The target was a bacterial helix-turn-helix conjugative transposon-like domain-containing protein.

Target sequence: MAKDYGYPAYEKIVNASNGNEQAIKEILRFYDGYISKLCLRPFYHENGKVSMRIDEELKGEVQTELMKAMLKFEPKVK

Starting antibody Fv, with heavy (HC) and light (LC) chains each numbered sequentially: VH: QVQLVQSGAEVKKPGASVKVSCKAFGYTNTFVAMHWVRQAPGQGLEWVGWIFLAADITNYAQKFQGRVTMTRDTSISTAYMELSRLRSDDTAVYYCARETSPNLDKYIWGQGTMVTVSS VL: DIQMTQSPSSVSASVGDRVTIACRASESVSSDLNWYQQRPGKAPQLLIYAASSLHSGVPSRFSGSGSGTDFTLTINSLQPEDFATYYCQQDLFTPYTFGGGTKLEIK

The predicted pose of the binder on its target:
């Protein structure tokens, strides 16, 4: 899972902060795996079996706040 | 080069609350979670929960649900954990820890904050 | 919750020895298994992540193996600085749980 690490390119973050929809979508895609892992939960079925599922409500909340944070980002020196 | 520095030791009475701070120095990526982990004296490690640093979105271990509140102030690069209705078995060193970047599974830890709960 | 069981709870060994510590998960955690070293009075430090990947700066005498439910930390040619407590931890899903620890003592 953890092979190609990095940060979104600074230029892409700046573009997302200016409302560029493509940049926003690409950053959401970049973090999707990380956010999904944070939101993974066991689900217990009535037959006693357990499956692992993403808590989609929690994931949606994280994604929404990530979008808000992108729009409020102010470029910084250093 | 990122460092996490925690607030100083606390002594509290049962029933009180404690709020521990964890300040990040150096470059900080806020699109990661800050985790809180505690260790009672002479005991193992216990995960308390996480807070997503870009937002006030939290996930607590069930054991602490209702007694713990995690917050953050991005303007000063600081995360907080508050534990209420303290009891003697809450005596522990409380650590903050975070990944250096998403998907790297590399963690840096604060130095720990001793919280002692005694009558 | 996924329970993590470490064995042994303590081990006495000499400098130069090879030490093996086991960790068992109550359910499969795939390869989402970390190993930490904790020296007395210090915060834990990451040794191994993703079951077998060495964290930056960790000496090559440390190695990790396993997947699913059974994992092993191996220390080859034990050094004086390796006397510490070792913890495994699953980070597949919350609550992220730790093993009970293995204290490695000088014989």
């Amino acid at each position: 899972m953890a092979k190609d690490y990095g940060y979104p390119a600074y230029e892409k973050i700046v573009n997302a902060s200016n409302g560029n929809e493509q940049a926003i979508k690409e950053i959401l895609r970049f973090y999707d795996g990380y956010i999904s892992k944070l939101c993974l939960r066991p689900f217990y079925h009535e037959n006693g079996k357990v499956s692992m599922r993403i808590d989609e409500e929690l994931k949606g909340e994280v994604q929404t706040e990530l979008m808000k944070a992108m729009l409020k980002f102010e470029p910084k020196v250093k | 080069q990122v460092q996490l520095v925690q607030s100083g030791a606390e002594v509290k009475k049962p029933g009180a609350s404690v709020k521990v701070s964890c300040k990040a120095f150096g470059y900080t990526n806020t699109f990661v979670a800050m985790h809180w982990v505690r260790q009672a004296p002479g005991q193992g490690l216990e995960w308390v929960g996480w807070i997503f640093l870009a937002a006030d979105i939290t996930n607590y271990a069930q054991k602490f649900q209702g007694r713990v509140t995690m917050t953050r102030d991005t303007s000063i690069s600081t995360a907080y954990m508050e534990l209420s209705r303290l009891r003697s078995d809450d005596t522990a060193v409380y650590y903050c820890a975070r990944e250096t970047s998403p998907n790297l599974d590399k963690y840096i830890w604060g130095q720990g904050t001793m919280v002692t709960v005694s009558s | 919750d996924i329970q993590m069981t470490q064995s042994p709870s303590s081990v006495s060994a000499s400098v130069g020895d090879r030490v093996t510590i086991a960790c068992r998960a109550s359910e499969s955690v795939s390869s989402d298994l970390n190993w930490y070293q904790q020296r007395p009075g210090k915060a834990p430090q990451l040794l191994i992540y993703a079951a077998s990947s060495l964290h930056s700066g960790v000496p090559s005498r440390f190695s990790g193996s396993g997947s699913g439910t059974d994992f092993t930390l191996t220390i080859n040619s034990l050094q004086p600085e390796d006397f510490a407590t070792y913890y495994c931890q699953q980070d597949l899903f919350t609550p992220y749980t730790f093993g009970g620890g293995t204290k490695l003592e000088i014989k």

All structures and effects on binding described here came from computation rather than experiment.

The first candidate, HC Glu99Pro/Ser101Glu in CDR-H3, was predicted to improve binding. Proline gave up the glutamate's hydrogen bond to target Tyr34 but still lay against that residue. HC Glu101 kept the serine's contact with target Tyr7 and also reached Tyr5, which HC Asn103 released. The hydrogen bond therefore seemed dispensable, although neither swap could be credited alone. Both were carried into the running best.

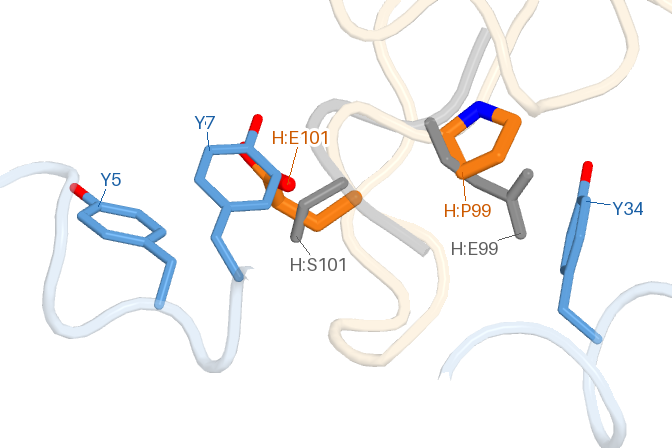
HC Glu99Pro/Ser101Glu near target Tyr5, Tyr7 and Tyr34, with old side chains gray, new ones orange and target residues blue. Each close-up shows one of several predicted models, with close polar atoms joined by dashes; the text counts only contacts that most of the models share.

HC Asn103Asp, in the same loop, improved predicted binding and was kept. The asparagine had grazed target Gly6 and Phe30, whereas the aspartate just brushed Lys3. Elsewhere, HC Leu104 settled against target Tyr34, HC Pro102 traded that tyrosine for target Tyr7, and HC Phe31 reached target Met70. Attraction to the lysine may have helped, but the surrounding repacking was at least as plausible a cause.

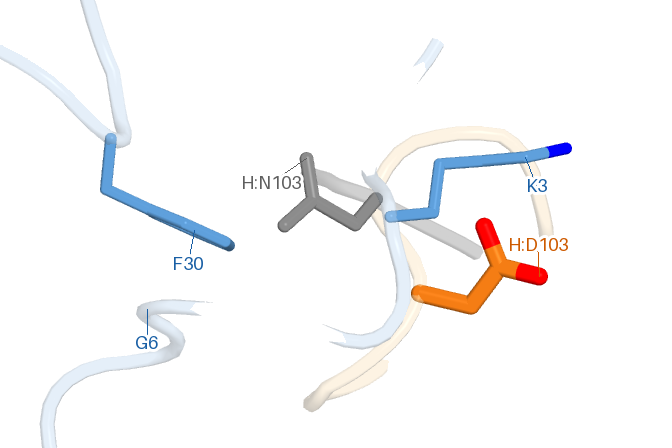
HC Asn103Asp with target Lys3, Gly6 and Phe30.

Pairing HC Pro102Ser with LC Tyr96Trp was predicted to improve binding, and this candidate became the running best. Direct contacts did not explain why: serine only skimmed target Tyr7, and the CDR-L3 tryptophan had no lasting partner, where tyrosine had grazed target Lys37. The benefit may have been indirect. HC Trp50 gained a hydrogen bond to the backbone of target Leu38, HC Asn59 met target Leu58, and LC Ile2 met target Pro42, although LC Phe93 left target Val50.

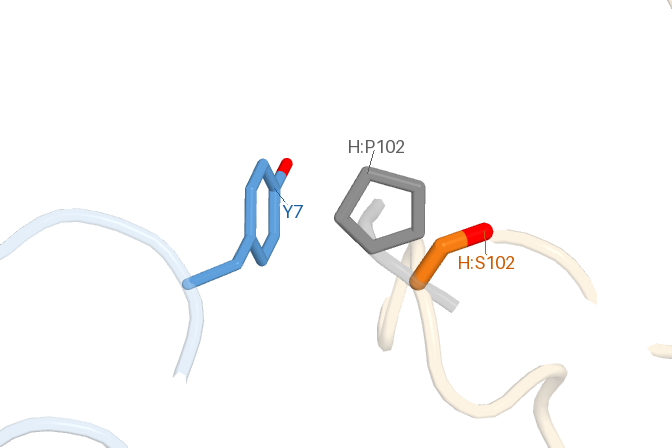
HC Pro102Ser beside target Tyr7.

HC Ala54Leu, in CDR-H2, was predicted to impair binding and was dropped. Alanine had scarcely reached target Glu65 and Ala69, while leucine rested against Leu66 and Ala69. However, HC Phe52 lost target Glu65 and Leu66, and HC Phe31 lost target Ile13. The added bulk appeared to win its contacts at the expense of aromatic neighbours already occupying that surface.

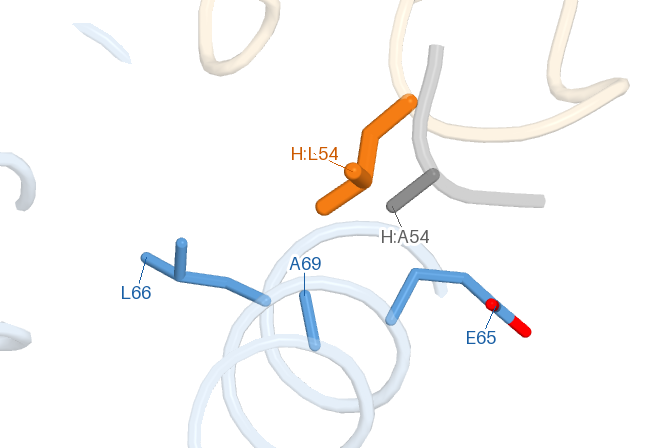
HC Ala54Leu with target Glu65, Leu66 and Ala69.

For HC Phe31Ile with LC Thr94Gln, the prediction was impaired binding, so the running best stood. The CDR-H1 phenylalanine had spanned a hydrophobic patch of target Ile13, Tyr31, Leu66, Ala69 and Met70, and the smaller isoleucine missed Ile13 and Met70. In CDR-L3, glutamine kept the backbone pairing with target Leu40 but moved the side-chain hydrogen bond from that residue's backbone to that of Lys37. Poorer coverage of the patch was a likely cause, though the swaps were not separated.

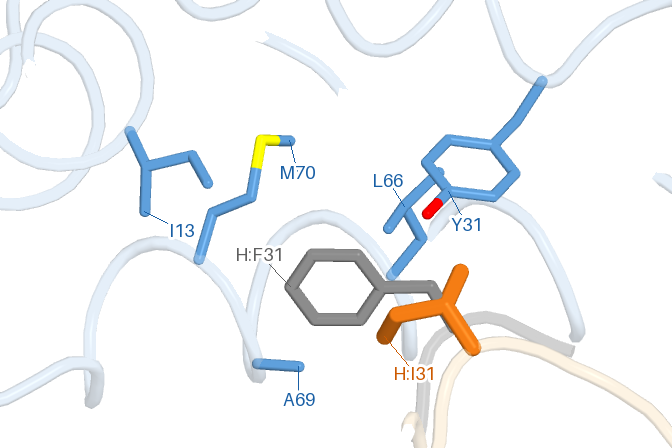
HC Phe31Ile among target Ile13, Tyr31, Leu66, Ala69 and Met70.

HC Asp105Tyr with LC Thr94Asn left predicted binding about the same and was not adopted. In CDR-H3, tyrosine exchanged a salt bridge to target Lys37 for packing against Tyr34 and Lys37, plus a hydrogen bond to the Tyr34 backbone. LC Asn94 hydrogen-bonded to the backbone of target Leu38 and Leu40 but lacked threonine's packing against Leu38, and HC Phe31 lost target Ile13. Gains and losses may have cancelled.

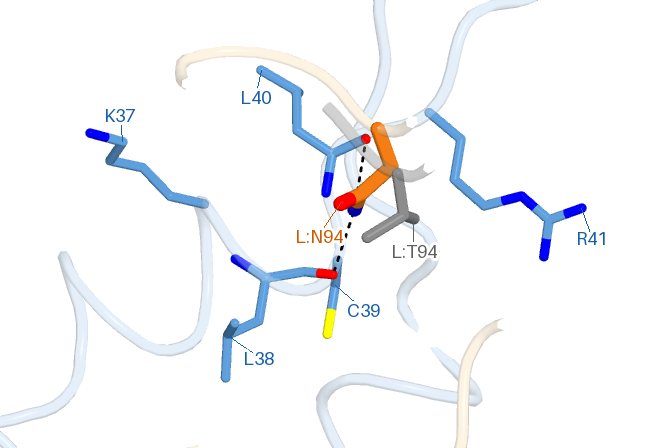
LC Thr94Asn alongside the target stretch from Lys37 to Arg41.

The candidate HC Val32Ile/Glu101Arg was predicted to bind about as well as the running best, which stayed in place. Isoleucine leaned on target Tyr34 as valine had. HC Glu101 by now had no steady partner, whereas arginine formed a salt bridge with target Asp4 and a backbone hydrogen bond with Tyr7. These additions brought no evident benefit, perhaps because ordering a long side chain against the target's N-terminal segment carried its own cost.

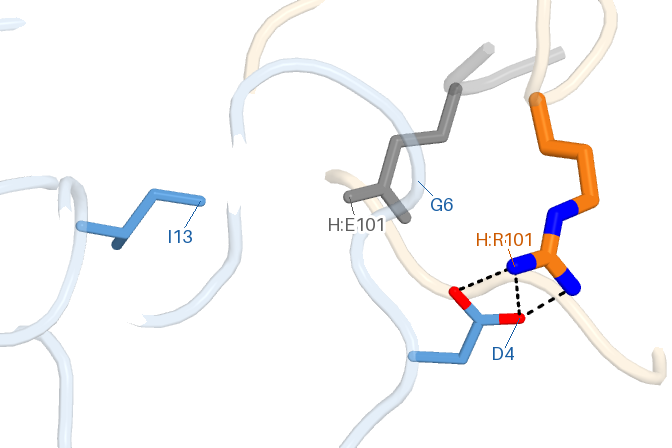
HC Glu101Arg with target Asp4, Gly6 and Ile13.

HC Ala33Glu/Phe52Val was predicted to impair binding severely and was discarded. The phenylalanine had covered Val62, Glu65 and Leu66 along a target helix, but valine hardly reached Val62. In CDR-H1, glutamate still hydrogen-bonded to target Tyr34, yet placed a charge against hydrophobic Leu38. HC Val32 also left target Tyr34, HC Trp50 lost its hydrogen bond, and HC Asn59 left target Leu58. The missing ring, the larger charged side chain, or both could have unsettled this region.

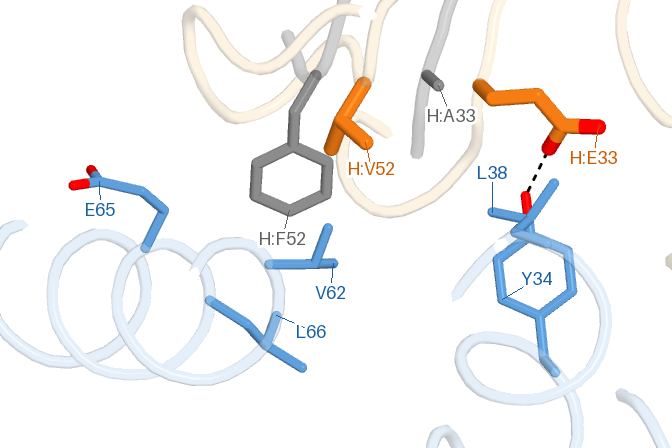
HC Ala33Glu/Phe52Val with target Tyr34, Leu38, Val62, Glu65 and Leu66.

With LC Phe93Tyr, predicted binding was essentially unchanged, and phenylalanine was retained. Its ring had lain across target strand residues Leu40, Arg41, Pro42 and Met52, of which tyrosine held only Leu40 and Met52. LC Ile2 and LC Glu27 also parted from target Pro42 and Val50, respectively. These outer contacts seemed to matter little, at least with an aromatic ring still present.

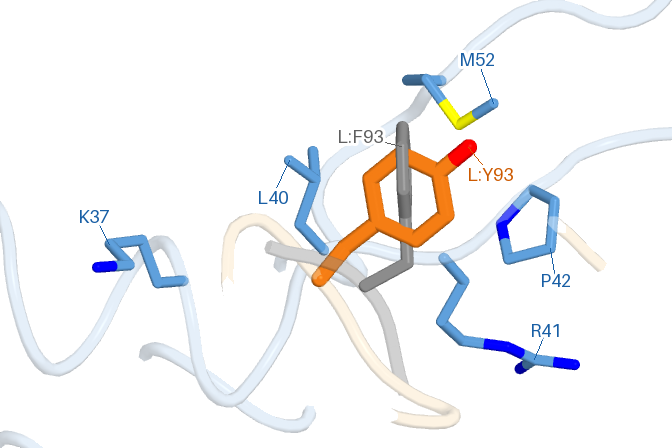
LC Phe93Tyr near target Lys37, Leu40, Arg41, Pro42 and Met52.

HC Phe31Ile/Trp50Phe greatly impaired predicted binding and was not kept. Isoleucine again fell short of target Ile13 and Met70. Phenylalanine, lacking the indole NH, could not hydrogen-bond to the backbone of target Leu38, and it also lost Leu58. HC Phe52 and HC Asn59 shed helix contacts too. The penalty exceeded that of the earlier candidate containing HC Phe31Ile, which suggested a role for the tryptophan without isolating it.

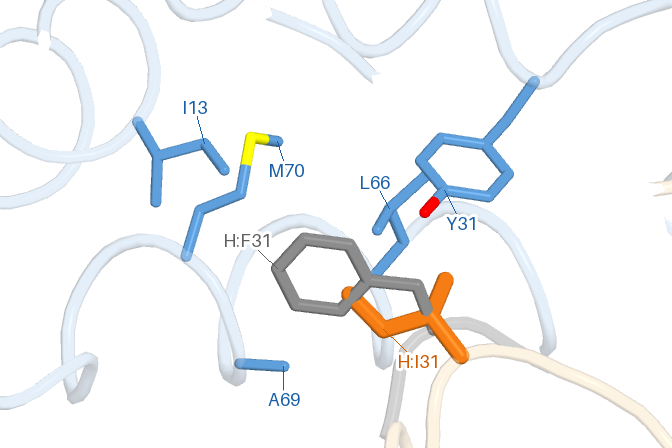
HC Phe31Ile facing target Ile13, Tyr31, Leu66, Ala69 and Met70.

HC Phe31Val/Phe52Met was predicted to impair binding by a wide margin, leaving the running best unchanged. Valine retained only Tyr31 and Leu66 of the target's hydrophobic patch, and methionine touched only target Val62. Both replacements were nonpolar, so hydrophobicity alone appeared insufficient. Broad, rigid rings probably covered these helices better than short or flexible side chains, though each swap's share remained unknown.

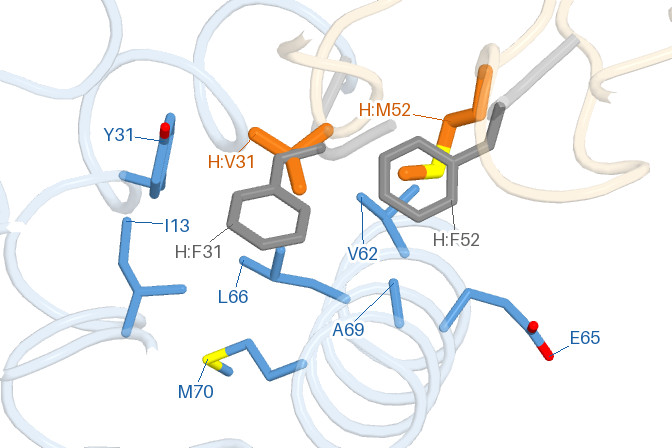
HC Phe31Val/Phe52Met with target Ile13, Tyr31, Val62, Glu65, Leu66, Ala69 and Met70.

The CDR-H2 swap HC Ile57Leu made no appreciable difference to predicted binding and was not carried forward. Leucine preserved the contacts with target Glu61 and Val62 while exchanging Glu65 for Leu58. An aliphatic side chain of equal size could apparently shift along this helix without much cost.

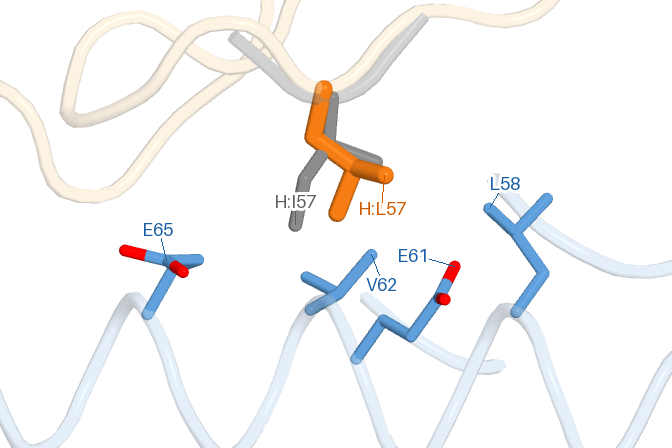
HC Ile57Leu beside target Leu58, Glu61, Val62 and Glu65.

LC Leu92Ile/Phe93Asp was predicted to impair binding and was set aside. Leucine had rested on target Leu40, whereas isoleucine merely grazed it and Lys37. Aspartate kept target Leu40 and Met52 but lost Arg41 and Pro42. Because the tolerated tyrosine had lost the same contacts, likelier explanations were a charge beside nonpolar side chains, looser packing at LC position 92, or both.

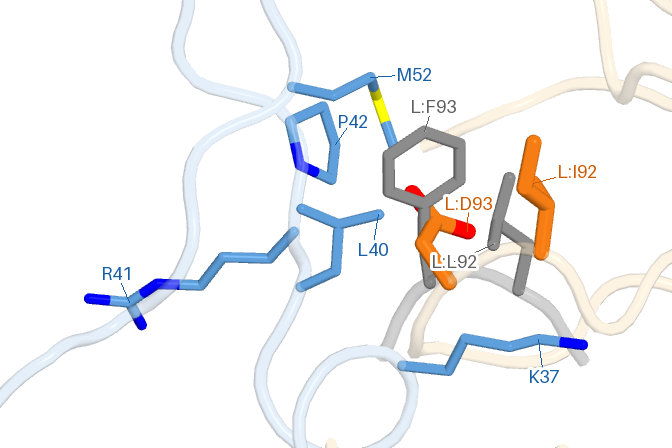
LC Leu92Ile/Phe93Asp with target Lys37, Leu40, Arg41, Pro42 and Met52.

HC Ala54Pro was predicted to leave binding much as it was, so alanine stayed. Proline made firmer contact with target Ala69 and, unlike leucine at this position, left the neighbouring phenylalanines' contacts intact. The comparison suggested room here for a compact residue, with little reward for filling it further.

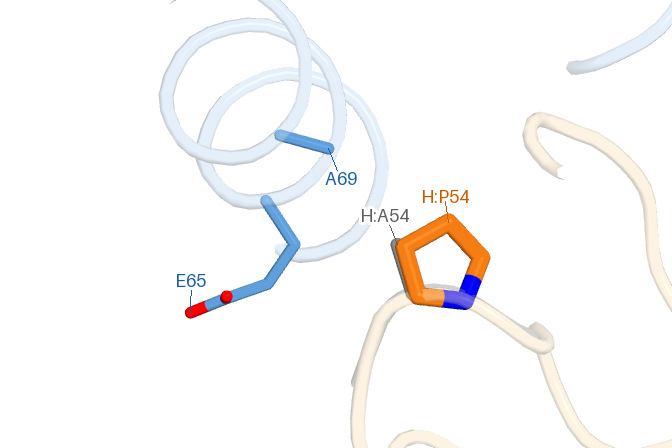
HC Ala54Pro near target Glu65 and Ala69.

Combining HC Ala33Ser with LC Asp91Ser had little effect on predicted binding, and neither swap was retained. HC Ser33 reproduced alanine's backbone hydrogen bond to target Tyr34 and its contact with Leu38. LC Ser91 gave up a salt bridge to target Lys37, a loss possibly cushioned by LC Asp32 and HC Asp105, which also paired with that lysine.

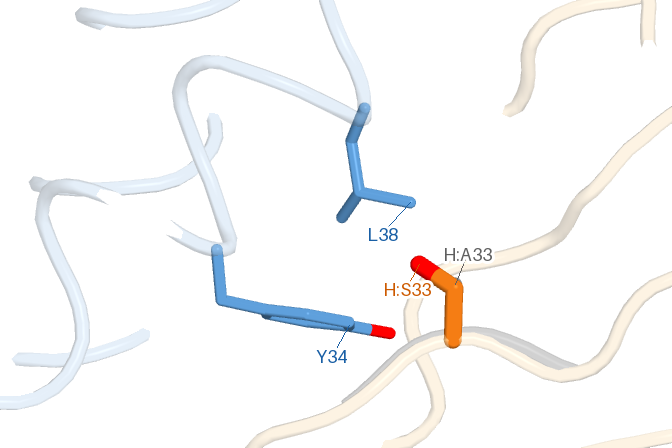
HC Ala33Ser with target Tyr34 and Leu38.

The best design of the series carried HC Glu99Pro/Ser101Glu/Pro102Ser/Asn103Asp and LC Tyr96Trp. Together these swaps were predicted to improve binding greatly over the start, and the interface was modelled with confidence.

Final sequence: VH: QVQLVQSGAEVKKPGASVKVSCKAFGYTNTFVAMHWVRQAPGQGLEWVGWIFLAADITNYAQKFQGRVTMTRDTSISTAYMELSRLRSDDTAVYYCARPTESDLDKYIWGQGTMVTVSS VL: DIQMTQSPSSVSASVGDRVTIACRASESVSSDLNWYQQRPGKAPQLLIYAASSLHSGVPSRFSGSGSGTDFTLTINSLQPEDFATYYCQQDLFTPWTFGGGTKLEIK

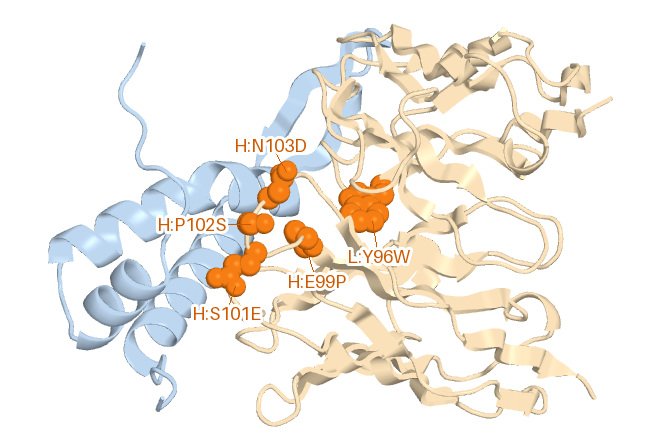
The whole final complex, with the target pale blue, the binder pale orange and side chains that differ from the start as orange spheres.

Overall, the predictions favored large aromatic side chains against the target's helices: HC Phe31 across target Ile13, Tyr31, Leu66, Ala69 and Met70, HC Phe52 along target Val62, Glu65 and Leu66, and HC Trp50 against target Leu38 and Leu58, donating a hydrogen bond to the former's backbone. Around target Tyr34 they favored a small residue at HC position 33 and nonpolar contacts from HC Val32, Pro99 and Leu104. The other retained CDR-H3 swaps made little direct contact in the final model and may have acted through loop shape.

On the target's strands, the favored arrangement had LC Leu92, an aromatic ring at LC position 93, and backbone pairing between LC position 94 and target Leu40. Aspartates surrounded target Lys37, although candidates lacking either HC Asp105 or LC Asp91 held level. Extra contacts with the target's N-terminus did not reliably help. The predictions argued against leucine's bulk at HC position 54, and against combinations that shrank the aromatic residues at HC positions 31, 50 and 52 or placed an acid at HC position 33 or LC position 93.